# Redesigning a minibinder for synaptonemal complex central element protein 3

Target, synaptonemal complex central element protein 3: MADSESDKKSCEDVLKMLQDLNKDLEQMLEQMEKISVKATCMAYDMVAARSNPAMAEKARRLNEAFQKCLEEVEKNWKETVEEAKLAP

Starting binder, 93 residues: SLSEEIERAVEIAERIARNFDRYPPEARELVIERIEELGERAREILERLSEVSPEAAARFLEGIARVLAEFAERYGVGESVREVLEAARELLS

Modelled complex:
Amino acid sequence: MADSESDKKSCEDVLKMLQDLNKDLEQMLEQMEKISVKATCMAYDMVAARSNPAMAEKARRLNEAFQKCLEEVEKNWKETVEEAKLAP
Amino acid sequence: SLSEEIERAVEIAERIARNFDRYPPEARELVIERIEELGERAREILERLSEVSPEAAARFLEGIARVLAEFAERYGVGESVREVLEAARELLS
């Protein structure tokens, strides 16, 4: 009884939110492409950029931690996607 | 500049994170499908940034970690995200 009146508004709100989210995700991917291009250009310009051993070691540890995090997130994302497909 | 491009990406990530609880349940399926692509691209970018500018890598990761933290809270991977945030903070200090 309490849930009868807003189903159509909910559908319109869902579509709007999906469009907004999709736009934000597309903008994120676009920014990531720009970052990739700029980083590549900087890599070509850096001849002695890795002369700071202490900073290089911290960056390596950061990259290793992130790799572990991504592996866990990707695993859980795959499980979540499979569960969503199976949910009737 | 690289710094400006990273800040724009961080702004987008923070907008998504702020709105995550407002998104309807149907939006979660879209996010899950896209997160695999975003995660793979973020990994590739982070590897490149770590070689070029550890500070830029840490800044990019800090922004992305906010989005990951929202998903990790739901899926039980928050300790991995905490480790990433601590490593980034150590790099910036």

The site spans two helical stretches of the target. Leu21, Met28, Met32 and Ile35 line one, and Leu62, Phe66, Val73 and Trp77 the other, with charged and polar residues alongside. From here on, residues belong to the four-helix binder unless marked as the target's.

All structures and binding effects here are computed predictions, not laboratory measurements. Each variant is made from, and compared with, the best design so far, called the baseline.

## Variant 1

What happens on changing Arg15 to Tyr and Glu47 to Asp?

Prediction: Binding is greatly reduced, and no reliable complex emerges. Arg15, in helix 1, forms a salt bridge with target Asp24 and a hydrogen bond with target Gln27. Glu47 hardly reaches the target, so the lost positive charge is the likelier cause.

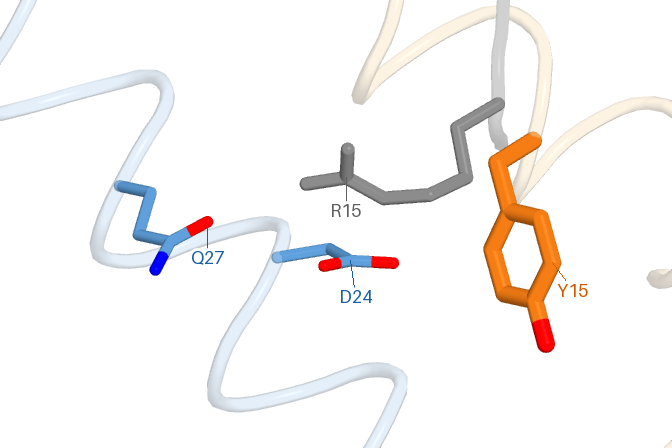
Arg15 to Tyr, overlaid on the baseline pose near target Asp24 and Gln27, with the old side chain gray, the new orange and target residues blue. Only one of the repeated predictions is pictured each time, with dashes for its possible hydrogen bonds; a bond that most other predictions lack is treated as absent in the text.

## Variant 2

What follows from changing Ala9 to Leu and Glu36 to Arg?

Prediction: Binding is greatly improved, and both changes enter the baseline. Leu9 keeps alanine's contact with target Gln31 and adds the hydrophobic target Met28 and Met32. In helix 2, Glu36 only grazes the surface, whereas arginine lies against target Val73 and Trp77 and pairs with target Glu74. Either change could account for the gain.

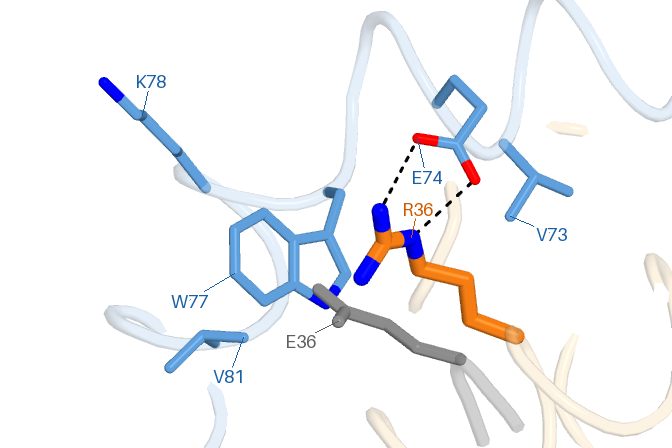
Glu36 to Arg beside target Val73, Glu74 and Trp77.

## Variant 3

How do Glu33 to Asp, Glu55 to Arg and Val84 to Ile fare?

Prediction: Binding is reduced. The shorter Asp33 loses target Trp77, and Arg55 finds no lasting partner. Ile84 adds target Cys69, apparently without compensating.

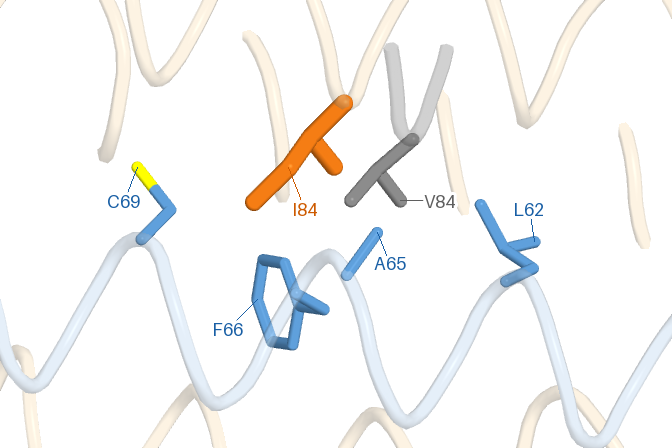
Val84 to Ile beside target Ala65, Phe66 and Cys69.

## Variant 4

What about Phe60 to Tyr with Val81 to Phe?

Prediction: Binding is sharply reduced, leaving the binder's placement uncertain. Phe60, in helix 3, rests on target Met32 and Ile35, where burying a hydroxyl may be costly. Val81 scarcely meets the target, and a ring there might crowd the binder itself.

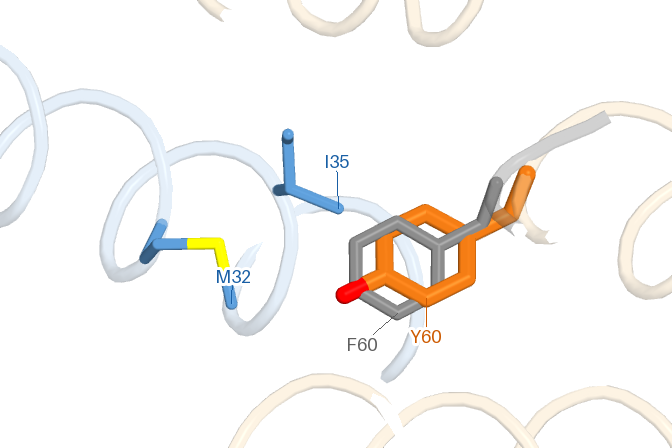
Phe60 to Tyr beside target Met32 and Ile35.

## Variant 5

What do Glu33 to Lys and Arg36 to Glu do?

Prediction: They reduce binding. Lys33 gives up target Trp77, while Glu36 replaces the salt bridge to target Glu74 with a nearby like charge. This suggests a preference for arginine at 36, though neither change is isolated.

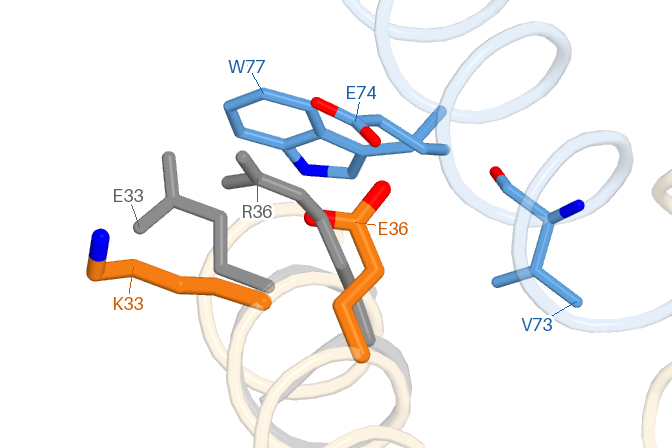
Arg36 to Glu and Glu33 to Lys near target Glu74 and Trp77.

## Variant 6

How does binding respond to Ala42 to Val, Ala88 to Val and Leu91 to Met?

Prediction: It is greatly reduced. Val42 meets target Met32 and Phe66 more fully than alanine, but Val88 loosens against target Leu62, and Met91 trades target Met55 for Leu62. Branched valines may fit these helical positions poorly.

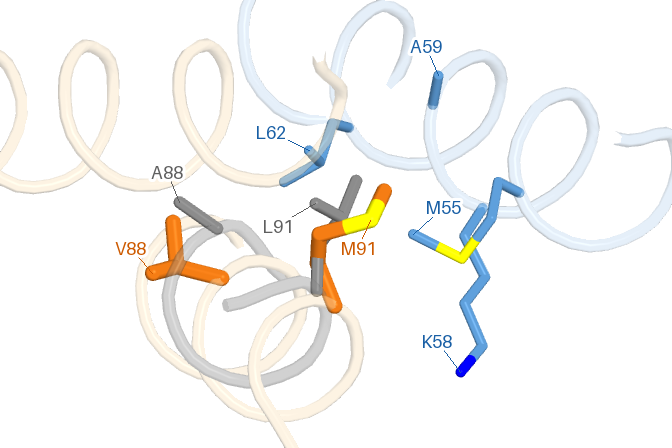
Leu91 to Met and Ala88 to Val near target Met55, Lys58 and Leu62.

## Variant 7

What results from Ile12 to Asn and Ala88 to Met?

Prediction: Binding is much reduced, with no dependable bound structure. Ile12 covers target Asp24, Gln27 and Met28, and polar asparagine probably suits the methionine poorly. Met88 may overfill alanine's place against target Leu62.

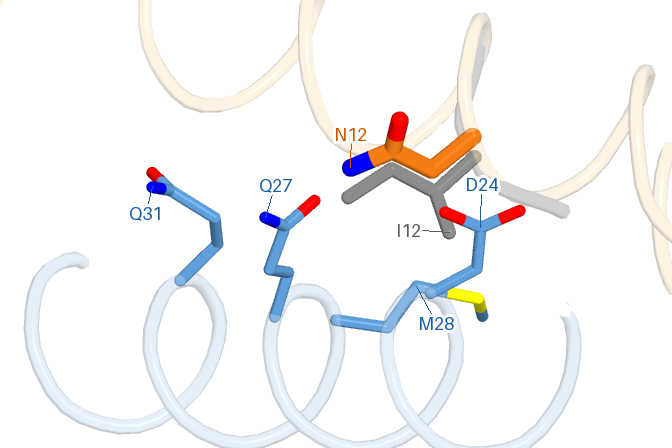
Ile12 to Asn beside target Asp24, Gln27 and Met28.

## Variant 8

Where do Arg43 to Met, Leu49 to Ile and Glu55 to Asp lead?

Prediction: Binding is strongly reduced. Met43 reaches target Phe66 but loses arginine's hydrogen bond to target Gln67 and contact with target Leu70, plausibly a poor exchange. Ile49 retains target Ala39, and Asp55 loses only a marginal contact.

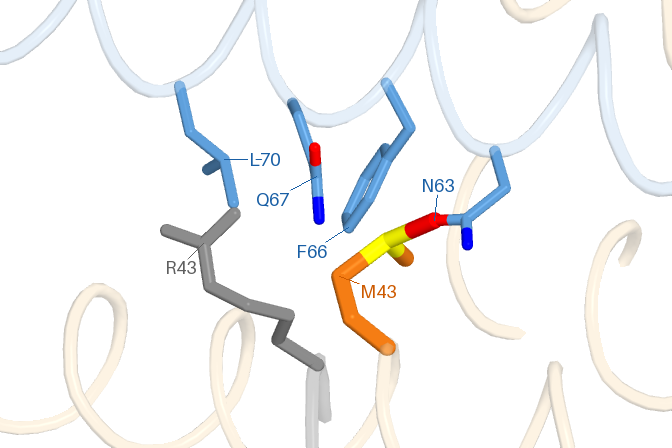
Arg43 to Met near target Phe66, Gln67 and Leu70.

## Variant 9

How do Ile32 to Val, Glu55 to Asn and Leu91 to Phe affect binding?

Prediction: Together they reduce it. Val32 exchanges target Val81 for Trp77, Asn55 sits clear of the target, and Phe91 keeps leucine's partners. These contacts offer no clear cause.

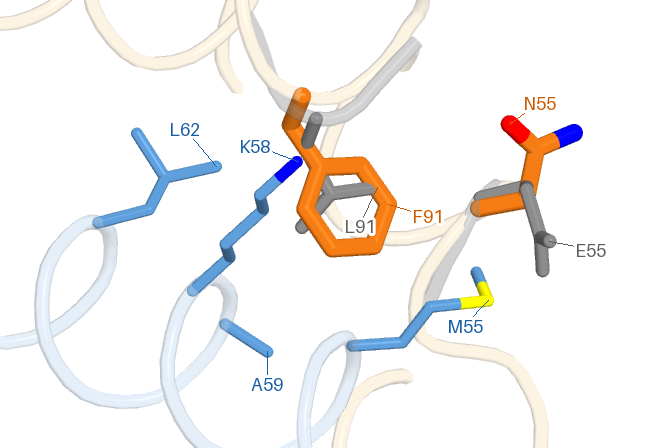
Leu91 to Phe and Glu55 to Asn with target Met55, Lys58 and Ala59.

## Variant 10

What comes of Ile32 to Asp, Ala42 to Leu and Phe60 to Asp?

Prediction: Binding is greatly reduced, and the arrangement becomes unreliable. Charges replace hydrophobic side chains facing target Thr80 and Val81 (position 32) and target Met32 and Ile35 (position 60). Stripping water from them is probably expensive, and Leu42 may add crowding.

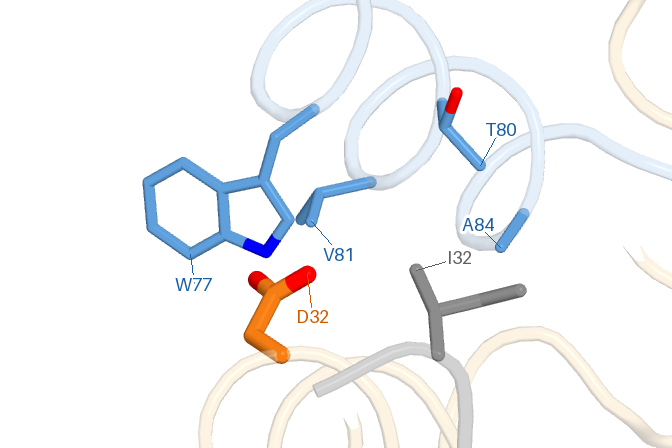
Ile32 to Asp, overlaid on the baseline pose near target Thr80 and Val81.

## Variant 11

What is the effect of Glu33 to Asp, Leu61 to Val and Val77 to Lys?

Prediction: Binding is reduced. Asp33 again loses target Trp77, and Lys77, in helix 4, abandons valine's contacts with target Glu72 and Val73. Both losses may matter, while Val61 retains target Leu62 and Phe66.

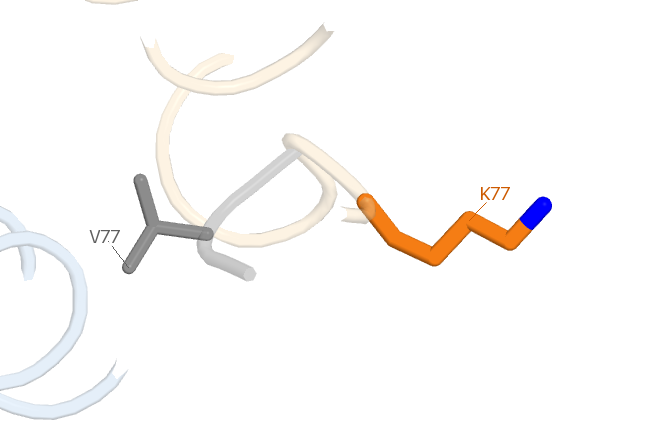
Val77 to Lys, with the baseline overlaid on the new pose.

## Variant 12

What happens with Phe20 to Gln, Arg22 to Asn and Tyr75 to Asp?

Prediction: Binding is sharply reduced, and the binder shifts. Tyr75 lies against target Val73 and Thr80 and makes a backbone hydrogen bond to target Asn76, all of which aspartate loses. Positions 20 and 22 are peripheral, making 75 the main suspect.

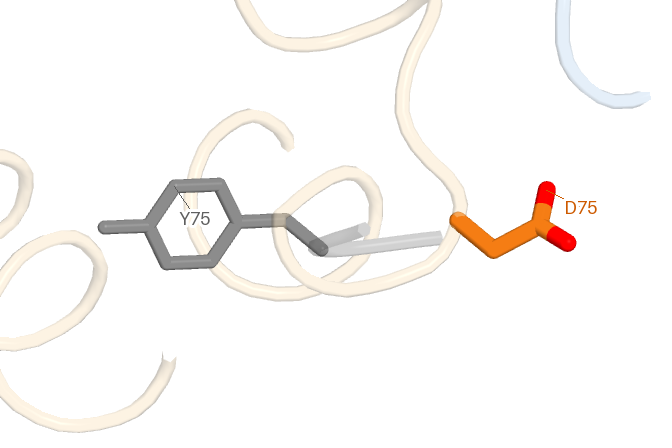
Tyr75 to Asp, with the baseline overlaid on the new pose.

## Variant 13

How do Arg28 to Pro and Ile45 to Arg turn out?

Prediction: They greatly reduce binding. Arg28 hydrogen-bonds to the backbone of target Ala84, Ala87 and Pro88; proline instead touches target Leu18 and may distort helix 2. Arg45 gains a salt bridge to target Glu33 but loses target Met32.

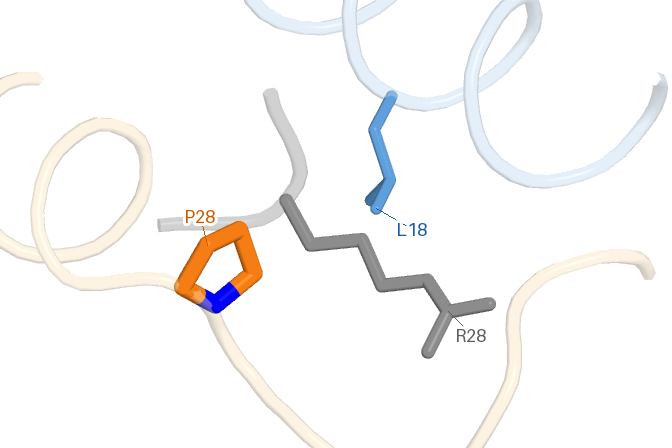
Arg28 to Pro near target Leu18, with the baseline overlaid on the new pose.

## Variant 14

What about Glu5 to Trp with Ala87 to Gly?

Prediction: Binding is reduced. Trp5 still meets target Lys34, Ile35 and Lys38 but lacks glutamate's hydrogen bonds to target Gln31. Gly87 nearly loses target Leu62 and may loosen helix 4.

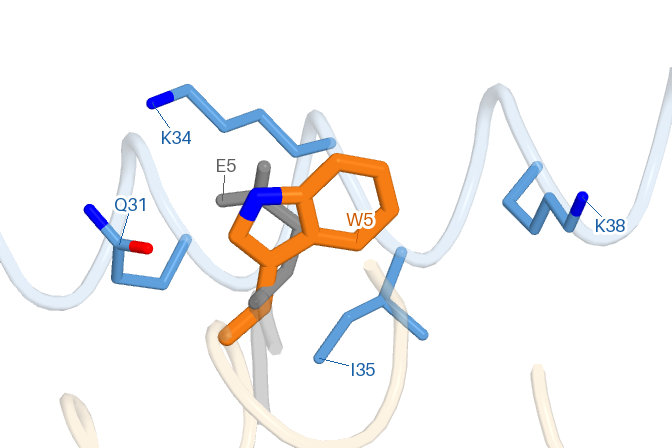
Glu5 to Trp beside target Gln31, Lys34, Ile35 and Lys38.

## Variant 15

What follows from Ile16 to Arg, Tyr23 to Leu and Arg36 to Glu?

Prediction: Binding is much reduced, with no trustworthy placement. Ile16 and the loop residue Tyr23 both cover target Leu21, which a charge and a smaller side chain may do poorly. Glu36 also cannot pair with target Glu74.

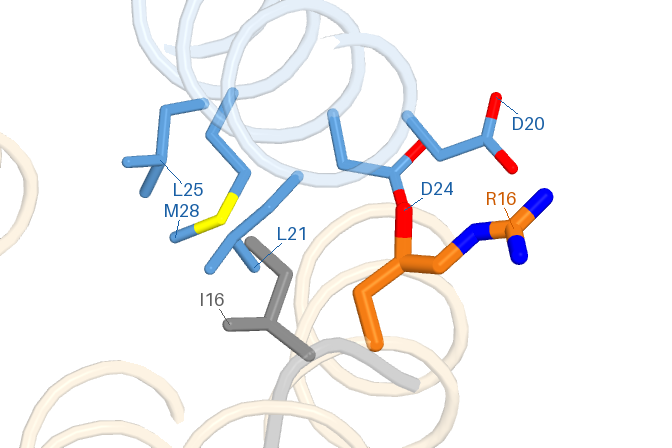
Ile16 to Arg near target Leu21, Asp24 and Leu25.

## Variant 16

What do Ala42 to Asp, Val81 to Ala and Ala88 to Val do?

Prediction: They strongly reduce binding. Asp42 loses alanine's light contact with target Met32 and Phe66, an oily setting that probably disfavors charge. Contacts at 81 and 88 persist.

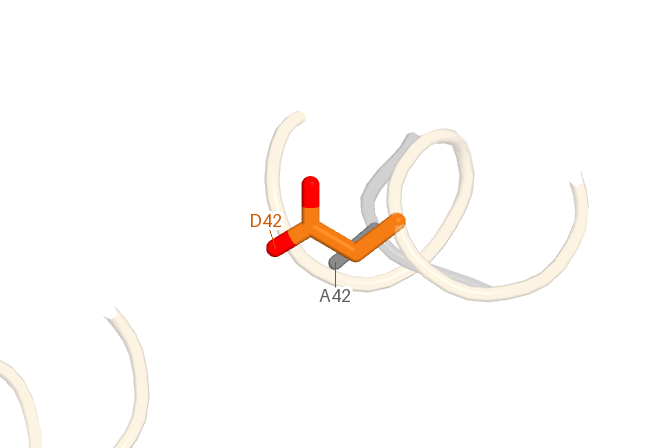
Ala42 to Asp, with the baseline overlaid on the new pose.

## Variant 17

How does binding respond to Glu5 to Asn and Ala42 to Val?

Prediction: It is greatly reduced. Asn5 keeps a hydrogen bond to target Gln31 but loses the backbone one, along with target Lys38. Val42 again presses on target Met32 and Phe66, hinting that extra bulk here is unwelcome.

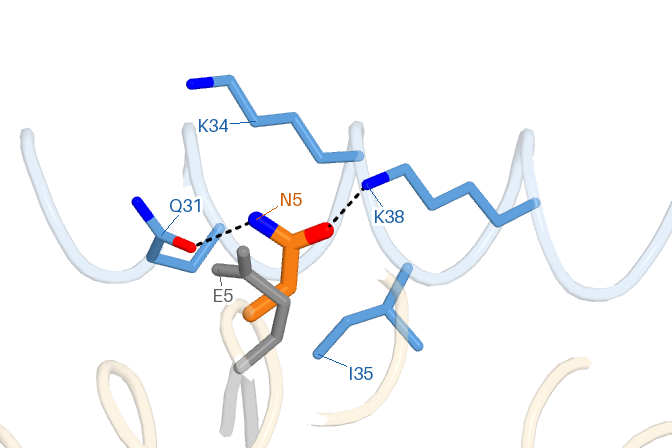
Glu5 to Asn beside target Gln31, Lys34 and Ile35.

## Variant 18

What results from Leu38 to Ile, Tyr75 to Leu and Ala87 to Leu?

Prediction: Binding is improved, and all three changes are kept. Ile38 retains target Met28 and Met32. Leu75 loses tyrosine's packing but, unlike aspartate, preserves the backbone hydrogen bond to target Asn76. Leu87 keeps target Leu62 and adds target Arg61, a plausible but unproven source of the gain.

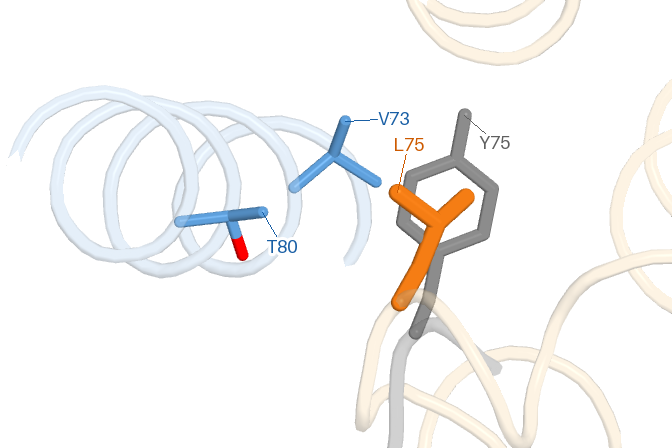
Tyr75 to Leu near target Val73 and Thr80.

## The resulting design

Variant 18 is best overall, with predicted binding greatly improved over the start. It carries Ala9 to Leu, Glu36 to Arg, Leu38 to Ile, Tyr75 to Leu and Ala87 to Leu.

Final sequence: SLSEEIERLVEIAERIARNFDRYPPEARELVIERIREIGERAREILERLSEVSPEAAARFLEGIARVLAEFAERLGVGESVREVLELARELLS

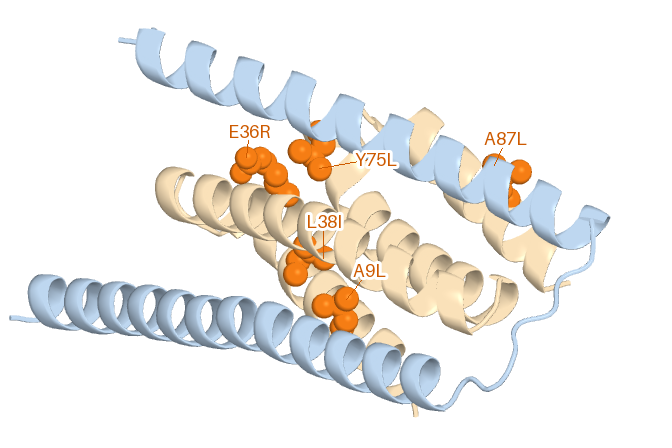
The final complex, target pale blue and binder pale orange, with changed side chains as orange spheres.

## What this target wants

Because changes come in groups, preferences at single positions are inferences. The predictions favor hydrophobic side chains at 9, 12, 16, 38, 45 and 60 along target Leu21 to Ile35, and leucine at 87 and 91 facing target Met55 to Leu62.

Around this packing, they favor matched polar partners: Glu5 for target Gln31, and arginines at 15, 36 and 43 for target Asp24, Glu74 and Gln67, respectively. Position 75 appears able to do without a ring when its backbone hydrogen bond survives.

They disfavor charged or polar replacements within the hydrophobic contacts, an acid at 36, proline at 28, glycine at 87, and the larger side chains tried in place of Ala42 and Ala88.